The target is the protein component of bacterial ribonuclease P, and the binder is a nanobody; both are numbered straight along the chains shown.

Target sequence: MIHVGERVRYFFRKENRVKRRADFLDAYAHGKSYRRRGVHVFIRERESPDLPTRLGITVTRKVGRAVVRNRLKRVVREVFRLALPRLKSGFTVIVNVGPAATQMTFHELQAELHSVWTQARIWKDDDSAEN

Starting nanobody: EVQLQASGGGLVQAGGSLRLSCAASGSFNEIEESAWYRQSPGKERELVAKSEDGETSYADSVKGRFTISNDAAKNTVDLQMNSLKPEDTAVYYCNAEFEVANGDLLFDEDVWGQGTQVTVSS

Computed backbone of the complex, before any changes:
């Protein structure tokens, strides 16, 4: 079903996005919380482990104007998309982006988020899921 | 609450043109993405055209014939459909992702419009 290689970057489909306000609020209320520089992540198990893992992004108003917010959303989406083939299914992941993220590079944000994936045990492989 | 209203469908002869329009209303900060989908009887809904930050993409079956565009002044997402074929017959749905607020938090919320029927006669 999913093509490997040059098609990996197009794998991030609507099924991998959190779309409904209720799902954002559920993760905030009932998910496990992980704080890192620039981001606050909430991870909630879905009703079935077979359901696709999905990303939702929230941004605080203090991050800045729309162009800044949209740039950070794209960075977070790209970090998530690149990791997605190596992540377990069955999770809702909400990334709240705060103002400190405006001072961070792509690689710094990636390192913080990967640290969360490791702590939350959502890599398909154990602690050696780097490739 | 944000709503999308699609319009502009109808019956048209093969080779003709039709313009669909999707109007956004309600409280939102930004339109992040917009798209048109279609669904023919017995088939799954398929992406026809997508617009995000000035980049557009199209299904292979409509490239060169359909054009998605946005009108920020009217808050509309339009689909210009030219050189229509009977196989373009479907219910067309607009979809957009909006940045909306809940206090100090900003969310991306996905909203669908009602379908509008396009029928292309041979």
């Amino acid at each position: 079903m999913i093509h490997v290689g040059e098609r990996v970057r197009y794998f991030f489909r609507k099924e991998n996005r959190v779309k409904r306000r209720a799902d954002f609020l559920d993760a905030y209320a009932h998910g496990k919380s992980y704080r890192r520089r620039g981001v606050h992540v909430f991870i909630r198990e879905r009703e079935s482990p077979d359901l696709p893992t999905r990303l939702g992004i929230t941004v605080t108003r203090k991050v800045g104007r729309a162009v800044v917010r949209n740039r950070l959303k794209r960075v977070v989406r790209e970090v998530f998309r690149l990791a997605l083939p190596r992540l377990k299914s069955g999770f809702t992941v909400i990334v709240n982006v705060g103002p400190a993220a405006t001072q961070m590079t792509f690689h710094e944000l990636q390192a913080e988020l990967h640290s969360v994936w490791t702590q939350a045990r959502i890599w398909k492989d154990d602690d050696s899921a780097e490739n | 609450e944000v709503q999308l209203q699609a319009s502009g469908g109808g019956l048209v002869q093969a080779g003709g043109s039709l313009r669909l329009s999707c109007a956004a209303s309600g409280s939102f900060n930004e339109i992040e993405e917009s798209a048109w989908y279609r669904q023919s009887p017995g088939k799954e809904r398929e992406l026809v055209a997508k617009s995000e930050d000035g980049e557009t993409s199209y299904a292979d079956s409509v490239k060169g014939r359909f054009t998605i565009s946005n009108d920020a002044a009217k808050n509309t997402v339009d689909l210009q459909m030219n050189s229509l074929k009977p196989e373009d017959t479907a219910v067309y749905y607009c979809n957009a992702e909006f940045e909306v607020a809940n206090g100090d938090l900003l969310f991306d919320e996905d909203v669908w419009g009602q379908g509008t029927q396009v029928t292309v006669s041979s």

Every structure here, and every shift in binding, was computed rather than measured at the bench.

Applied to the current lead, which for now is the starting nanobody, p.Leu106Glu is predicted to disfavor binding. Residue 106 sits in CDR3, the long loop that does much of the work. In the lead, Leu106 lies against the target's Arg61 and Arg69, while its backbone hydrogen-bonds with the backbone of the target's Val59. The model of the glutamate version is too uncertain to read contacts from. One plausible reason is that Leu106 fills a greasy niche along the arginine side chains, where a charged group is costly to bury. The lead stays as it was.

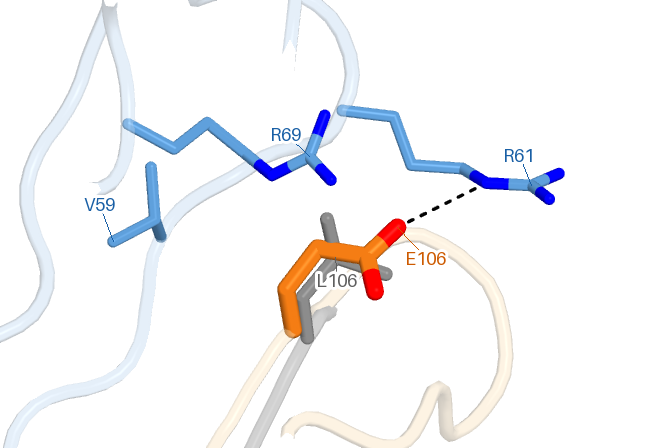
Close-up of p.Leu106Glu with the target's Val59, Arg61 and Arg69; the old side chain is gray, the new one orange and the target's residues blue. The close-ups each come from a single predicted structure, whose polar contacts are dashed; the discussion ignores those that don't recur across predictions.

Here is the call for p.Leu105Pro: predicted binding is down. Next door in CDR3, Leu105 rests on the ring of the target's Tyr28. With proline there, the model gives no trustworthy view of the interface. Proline is rigid and has no backbone N–H to offer, so it may disturb the shape of a loop that depends on its backbone. The swap is dropped.

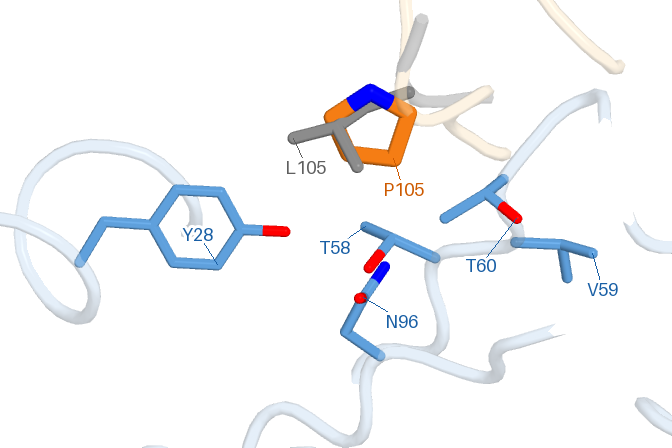
Close-up of p.Leu105Pro with the target's Tyr28, Thr58, Val59, Thr60 and Asn96.

For this binder, the trio p.Gly103Ala, p.Asp104Trp and p.Asp108Tyr is predicted to hinder binding badly. All three residues are in CDR3. In the lead, the backbones of Gly103 and Asp104 hydrogen-bond to the target's Arg61, and Asp108 forms salt bridges with the target's Lys73 and Arg77. The new contacts can't be read with confidence. The trio removes two negative charges facing a very basic surface, which probably hurts, but the design can't say which swap does the most damage. The lead is unchanged.

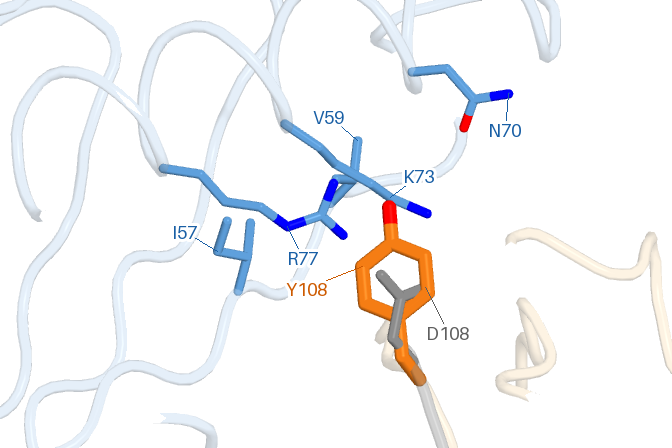
Close-up of p.Asp108Tyr, laid onto the earlier design's pose, with the target's Ile57, Val59, Asn70, Lys73 and Arg77.

Applied to the current lead, p.Glu97Asp is predicted to be binding-neutral. Glu97, early in CDR3, makes a salt bridge with the target's Arg17. Aspartate is one carbon shorter but carries the same charge, and in the model it keeps that same salt bridge. That continuity fits the flat result. With nothing gained, glutamate stays in the lead.

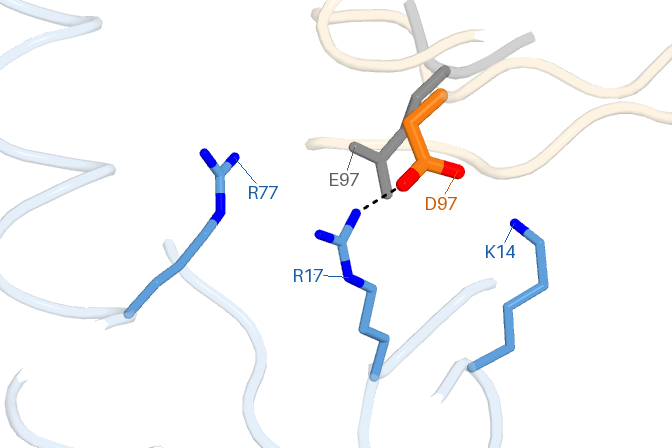
Close-up of p.Glu97Asp with the target's Lys14, Arg17 and Arg77.

Here is the call for p.Glu99Asp, p.Asn102Gln and p.Phe107Gly, made together: predicted binding is sharply down. All three positions are in CDR3. Before the swaps, Glu99 bridges to the target's Arg69 and Lys73, Asn102 lies loosely near Arg21 and Leu25, and Phe107 nestles against Phe24 and Thr58. Afterward, no dependable contacts can be assigned. Glycine has no side chain to fill the space Phe107 occupied, so a lost hydrophobic contact is a likely contributor, though the three effects can't be separated. None of them is kept.

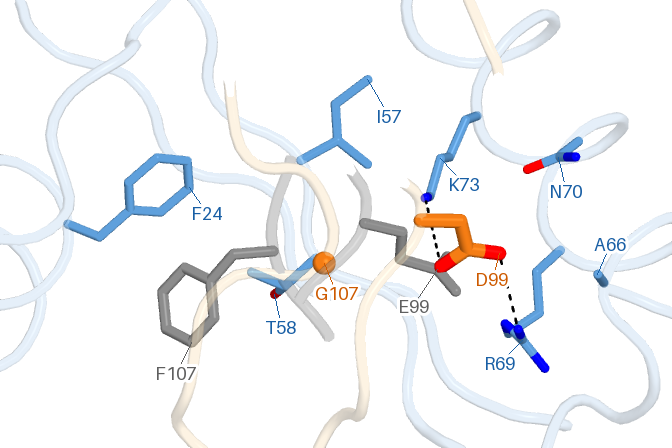
Close-up of p.Glu99Asp and p.Phe107Gly with the target's Phe24, Ile57, Thr58, Ala66, Arg69, Asn70 and Lys73.

For this binder, p.Asp110Glu is predicted to help binding. Asp110, near the end of CDR3, forms a salt bridge with the target's Lys14, lies against Lys19 and shares a backbone-to-backbone hydrogen bond with it. Glutamate keeps all of that and adds a salt bridge to Lys19. The extra carbon probably lets one acid serve both lysines. Glu110 is carried forward, and this becomes the current lead.

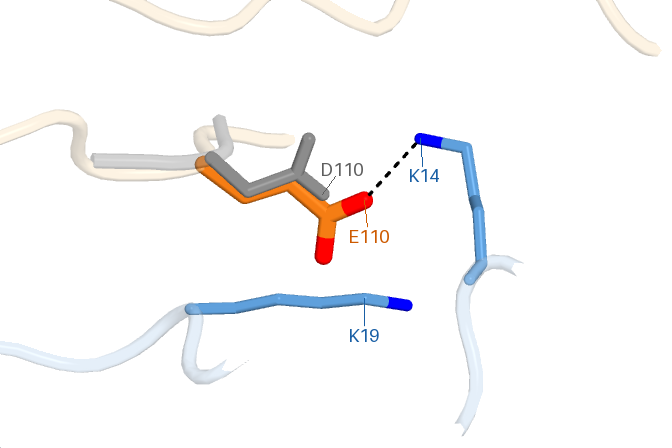
Close-up of p.Asp110Glu with the target's Lys14 and Lys19.

Applied to the current lead, p.Asn29Asp, p.Asp53Gln and p.Gly103Gln together are predicted to be binding-neutral. They fall in CDR1, CDR2 and CDR3. Asn29 only grazes the target's Arg69, but Asp29 makes a salt bridge with Arg61. Against that, Gln53 loses a loose contact with Arg74, and Gln103 gives up the backbone hydrogen bond to Arg61 that Gly103 had made. A new charge pair may be offsetting the losses, but the contributions can't be pulled apart. The lead stands.

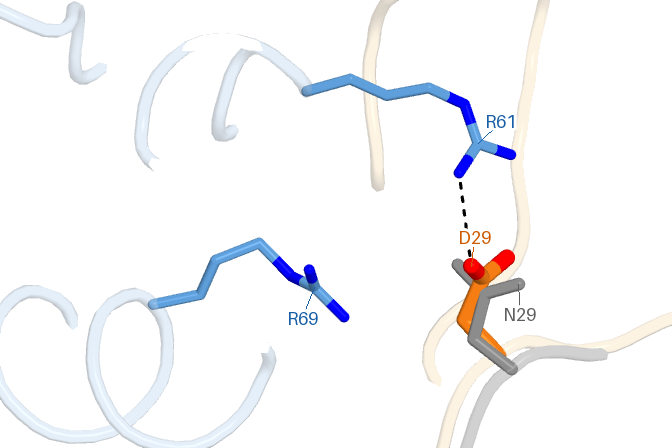
Close-up of p.Asn29Asp with the target's Arg61 and Arg69.

Here is the call for p.Ala101Ser: predicted binding is flat. Ala101, in CDR3, sits near the target's Arg21 and Arg61 without a firm contact. Serine brings a hydroxyl and gains a hydrogen bond to Arg61. Elsewhere, the binder's Asp53 settles against Arg74, while its Glu109 loses a salt bridge with Arg21. The new polar contact seems to be paid for by the lost charge pair. Alanine remains.

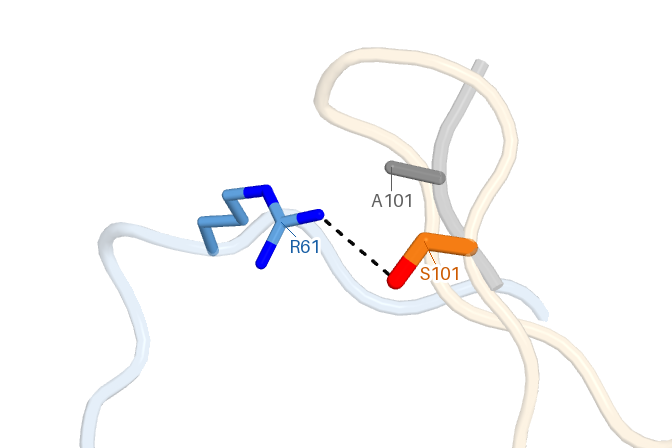
Close-up of p.Ala101Ser with the target's Arg61.

For this binder, p.Asn95Lys is predicted to hinder binding severely. Asn95, at the start of CDR3, hydrogen-bonds to the target's Lys14. Lysine finds no stable partner there, and the binder's Glu110 also loses its salt bridge with Lys14. A new hydrogen bond from the binder's Glu32 to Asn70 doesn't make up for it. The likely problem is simple: a positive charge has been placed beside another positive charge. The lead keeps asparagine.

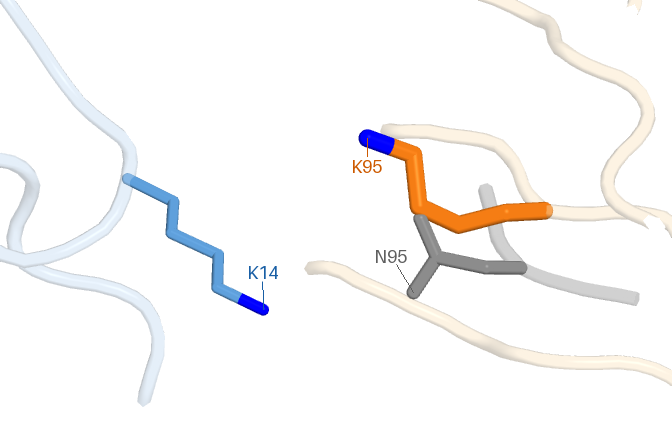
Close-up of p.Asn95Lys with the target's Lys14.

Applied to the current lead, p.Glu30Gln, p.Leu106Tyr and p.Phe107Leu together are predicted to favor binding. In CDR1, Glu30 had only loose contact with the target's Ala66 and Arg69; Gln30 hydrogen-bonds to Asn70. In CDR3, Tyr106 keeps Leu106's backbone pairing with Val59 and its packing on Arg61 and Arg69, while Leu107 keeps Phe107's contact with Phe24 but gives up those with Arg21 and Thr58. Nearby, the binder's Asn102 gains a hydrogen bond to Arg21, and Leu105 reaches Thr58 and Thr60. Glu110 loses its bridge to Lys19. Tyrosine's broad ring may suit the flanking arginines, but the gain belongs to the set, not to any one member. All three swaps are carried forward in the new lead.

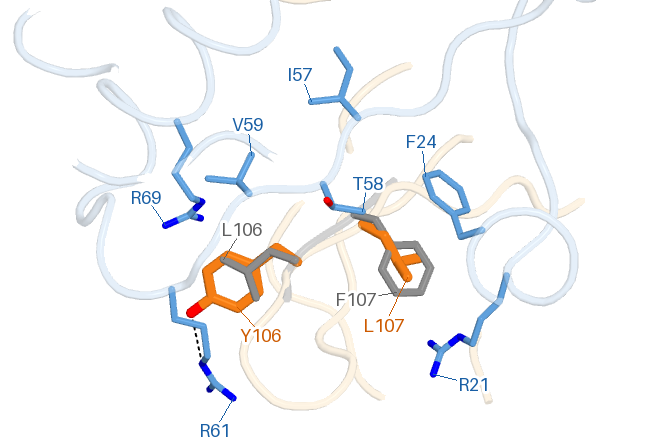
Close-up of p.Leu106Tyr and p.Phe107Leu with the target's Arg21, Phe24, Ile57, Thr58, Val59, Arg61 and Arg69.

Here is the call for p.Asp104Val: predicted binding is far down. Asp104, in CDR3, meets the target through its backbone, which hydrogen-bonds with the backbone of Arg61. The valine version gives no pose worth interpreting. Since the recorded contact doesn't involve the aspartate side chain, the contacts alone don't explain why this swap costs so much. Aspartate stays.

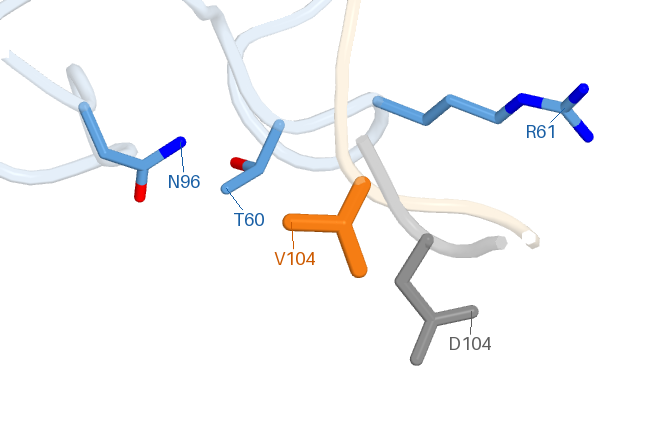
Close-up of p.Asp104Val with the target's Thr60, Arg61 and Asn96.

For this binder, p.Glu97Ile is predicted to help binding. Glu97 had been paired with the target's Arg17. Ile97 gives up that salt bridge and instead lies against Arg17 and Lys19. Other contacts rearrange: the binder's Asp108 now bridges to Arg17 in place of Lys73 and Arg77, Glu32 picks up Arg77, and the backbone of Ala101 hydrogen-bonds to Arg21, though Leu105 loses Thr58. Isoleucine probably suits the carbon-rich stems of these basic side chains, while Asp108 takes over the charge pairing. Ile97 joins the current lead.

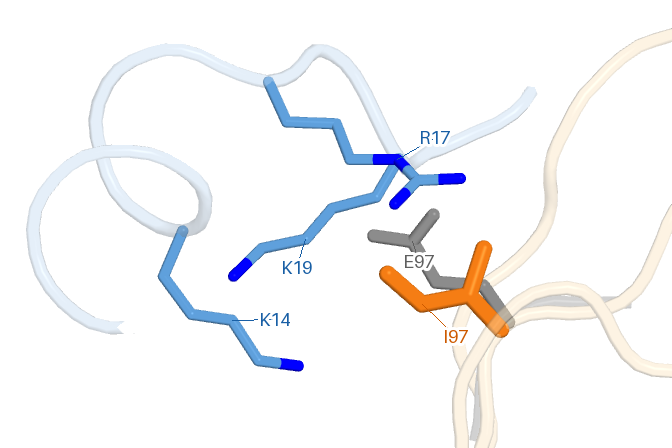
Close-up of p.Glu97Ile with the target's Lys14, Arg17 and Lys19.

Applied to the current lead, p.Asp53Arg is predicted to be binding-neutral. In CDR2, Asp53 makes a salt bridge with the target's Arg74. Arginine loses it and ends up near Arg77, another positive charge. That would be expected to hurt, but the binder's Asp108 regains salt bridges with Lys73 and Arg77, even as it loses contact with Phe24 and Leu107 loses contact with Arg21. The recovered charge pairs may balance the repulsion. Asp53 stays.

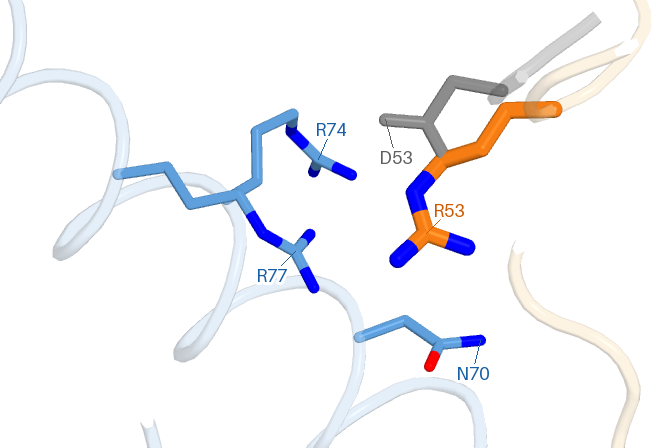
Close-up of p.Asp53Arg with the target's Asn70, Arg74 and Arg77.

Here is the call for p.Asn102Leu: predicted binding is flat. Asn102, in CDR3, hydrogen-bonds to the target's Arg21. Leucine can't do that, but it packs on Leu25 instead. Around it, Asp108 regains its bridges to Lys73 and Arg77, while Ala101's backbone hydrogen bond and Leu107's packing, both on Arg21, disappear. A polar contact has been exchanged for a greasy one, with no clear net benefit. Asparagine is retained.

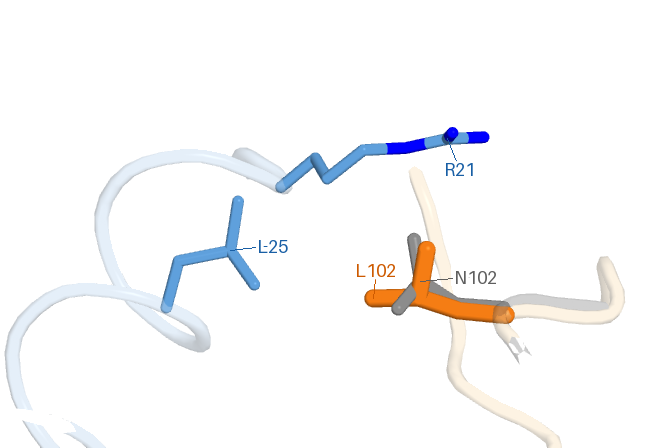
Close-up of p.Asn102Leu with the target's Arg21 and Leu25.

For this binder, p.Ser57Thr is predicted to be binding-neutral. Ser57, in CDR2, only brushes the target's Tyr10, and Thr57 has no lasting contact at all. The swap adds one methyl group at the fringe of the interface, where there is little to win or lose. Serine stays in the lead.

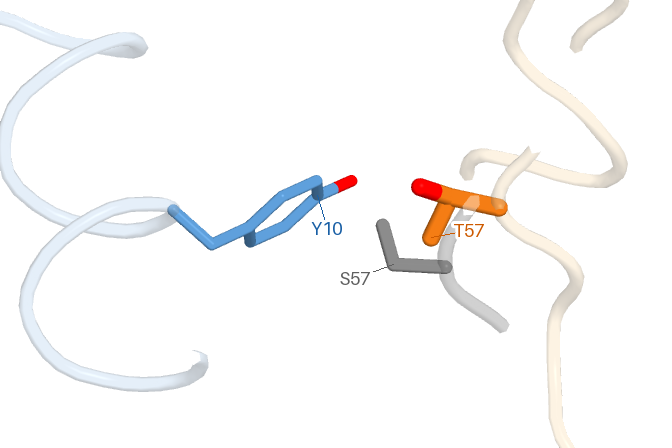
Close-up of p.Ser57Thr with the target's Tyr10.

Applied to the current lead, p.Tyr106Glu is predicted to disfavor binding strongly. Tyr106 covers the target's Arg61 and Arg69 and pairs with Val59 through its backbone. Glu106 keeps the backbone pairing but loses the packing on both arginines, and no salt bridge replaces it. Bulk against these side chains appears to matter more here than an opposite charge. Tyrosine remains.

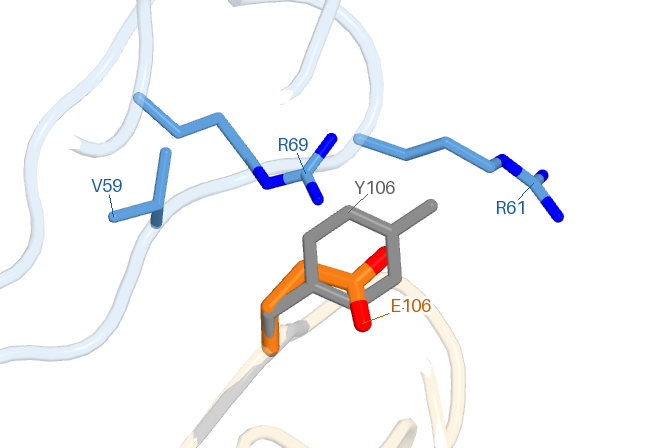
Close-up of p.Tyr106Glu with the target's Val59, Arg61 and Arg69.

Here is the call for p.Glu110Trp: predicted binding is down. Glu110 bridges to the target's Lys14 and Lys19. Trp110 packs on both, and on Arg17, and keeps the backbone hydrogen bonding with Lys19, but it has no charge to offer. It also coincides with Ile97 losing its packing on Arg17 and Lys19. Asp108 trades Arg17 for Lys73 and Arg77, and Glu32 now touches Lys73. The added surface evidently doesn't repay the lost acid. Glutamate is kept.

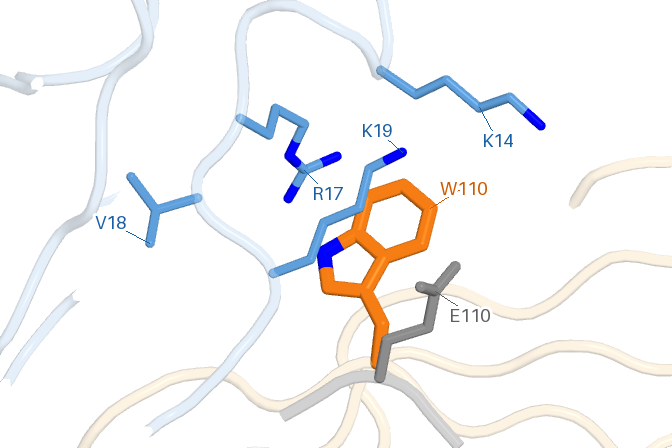
Close-up of p.Glu110Trp with the target's Lys14, Arg17, Val18 and Lys19.

For this binder, p.Asn29Thr is predicted to be binding-neutral. In CDR1, both asparagine and threonine make only slight contact with the target's Arg69. The backbone hydrogen bond from Ala101 to Arg21 drops out of the model, but without a visible cost. A small polar residue replaces another at the edge of the interface, so a flat result is unsurprising. Asn29 stays.

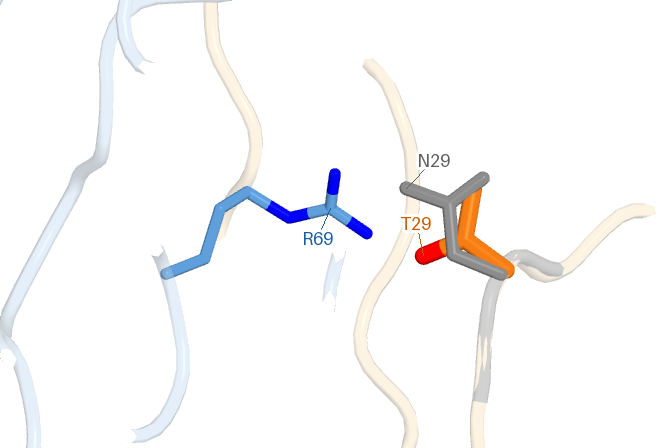
Close-up of p.Asn29Thr with the target's Arg69.

The best design overall is therefore the lead carrying Gln30, Ile97, Tyr106, Leu107 and Glu110. It is predicted to bind far better than the starting nanobody, and its modelled interface is a confident one.

Final nanobody: EVQLQASGGGLVQAGGSLRLSCAASGSFNQIEESAWYRQSPGKERELVAKSEDGETSYADSVKGRFTISNDAAKNTVDLQMNSLKPEDTAVYYCNAIFEVANGDLYLDEEVWGQGTQVTVSS

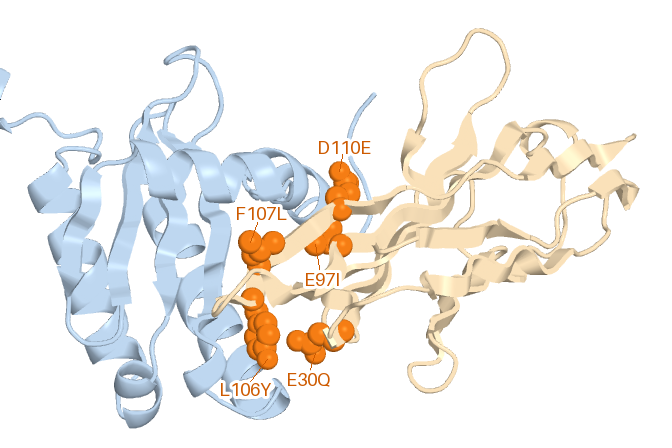
The whole final complex, with the target in pale blue, the binder in pale orange and the side chains that differ from the start as orange spheres.

What does this target want from a binder? Its face is crowded with lysines and arginines, and the predictions favor a CDR3 that meets them with both well-placed acids and side chains that pack along them.

Position 110 is the clearest case for an acid: glutamate is favored over aspartate, and tryptophan falls short despite touching more residues. Glu99 and Asp108 also pair with basic residues in the final model, but they were changed only within groups that failed, so their individual worth is unsettled. Position 104 favors aspartate over valine, for reasons the contacts don't show.

Acids aren't the answer everywhere. Position 97 does better with isoleucine than with glutamate or aspartate, and position 106 needs a bulky side chain: leucine works, tyrosine came in with a winning set, and glutamate fails in both settings. Position 107 probably wants a hydrophobic residue, with leucine part of that same winning set and glycine part of a poor one. Leucine at 105 is preferred to proline.

Avoid adding positive charge where the target already has it close by, as lysine at 95 shows. The rule softens toward the edge, since arginine at 53 is predicted to be tolerated. Positions 29, 57 and 101 also look forgiving, as does 102 when leucine replaces asparagine. These are poorer places to look for large gains than the core of CDR3.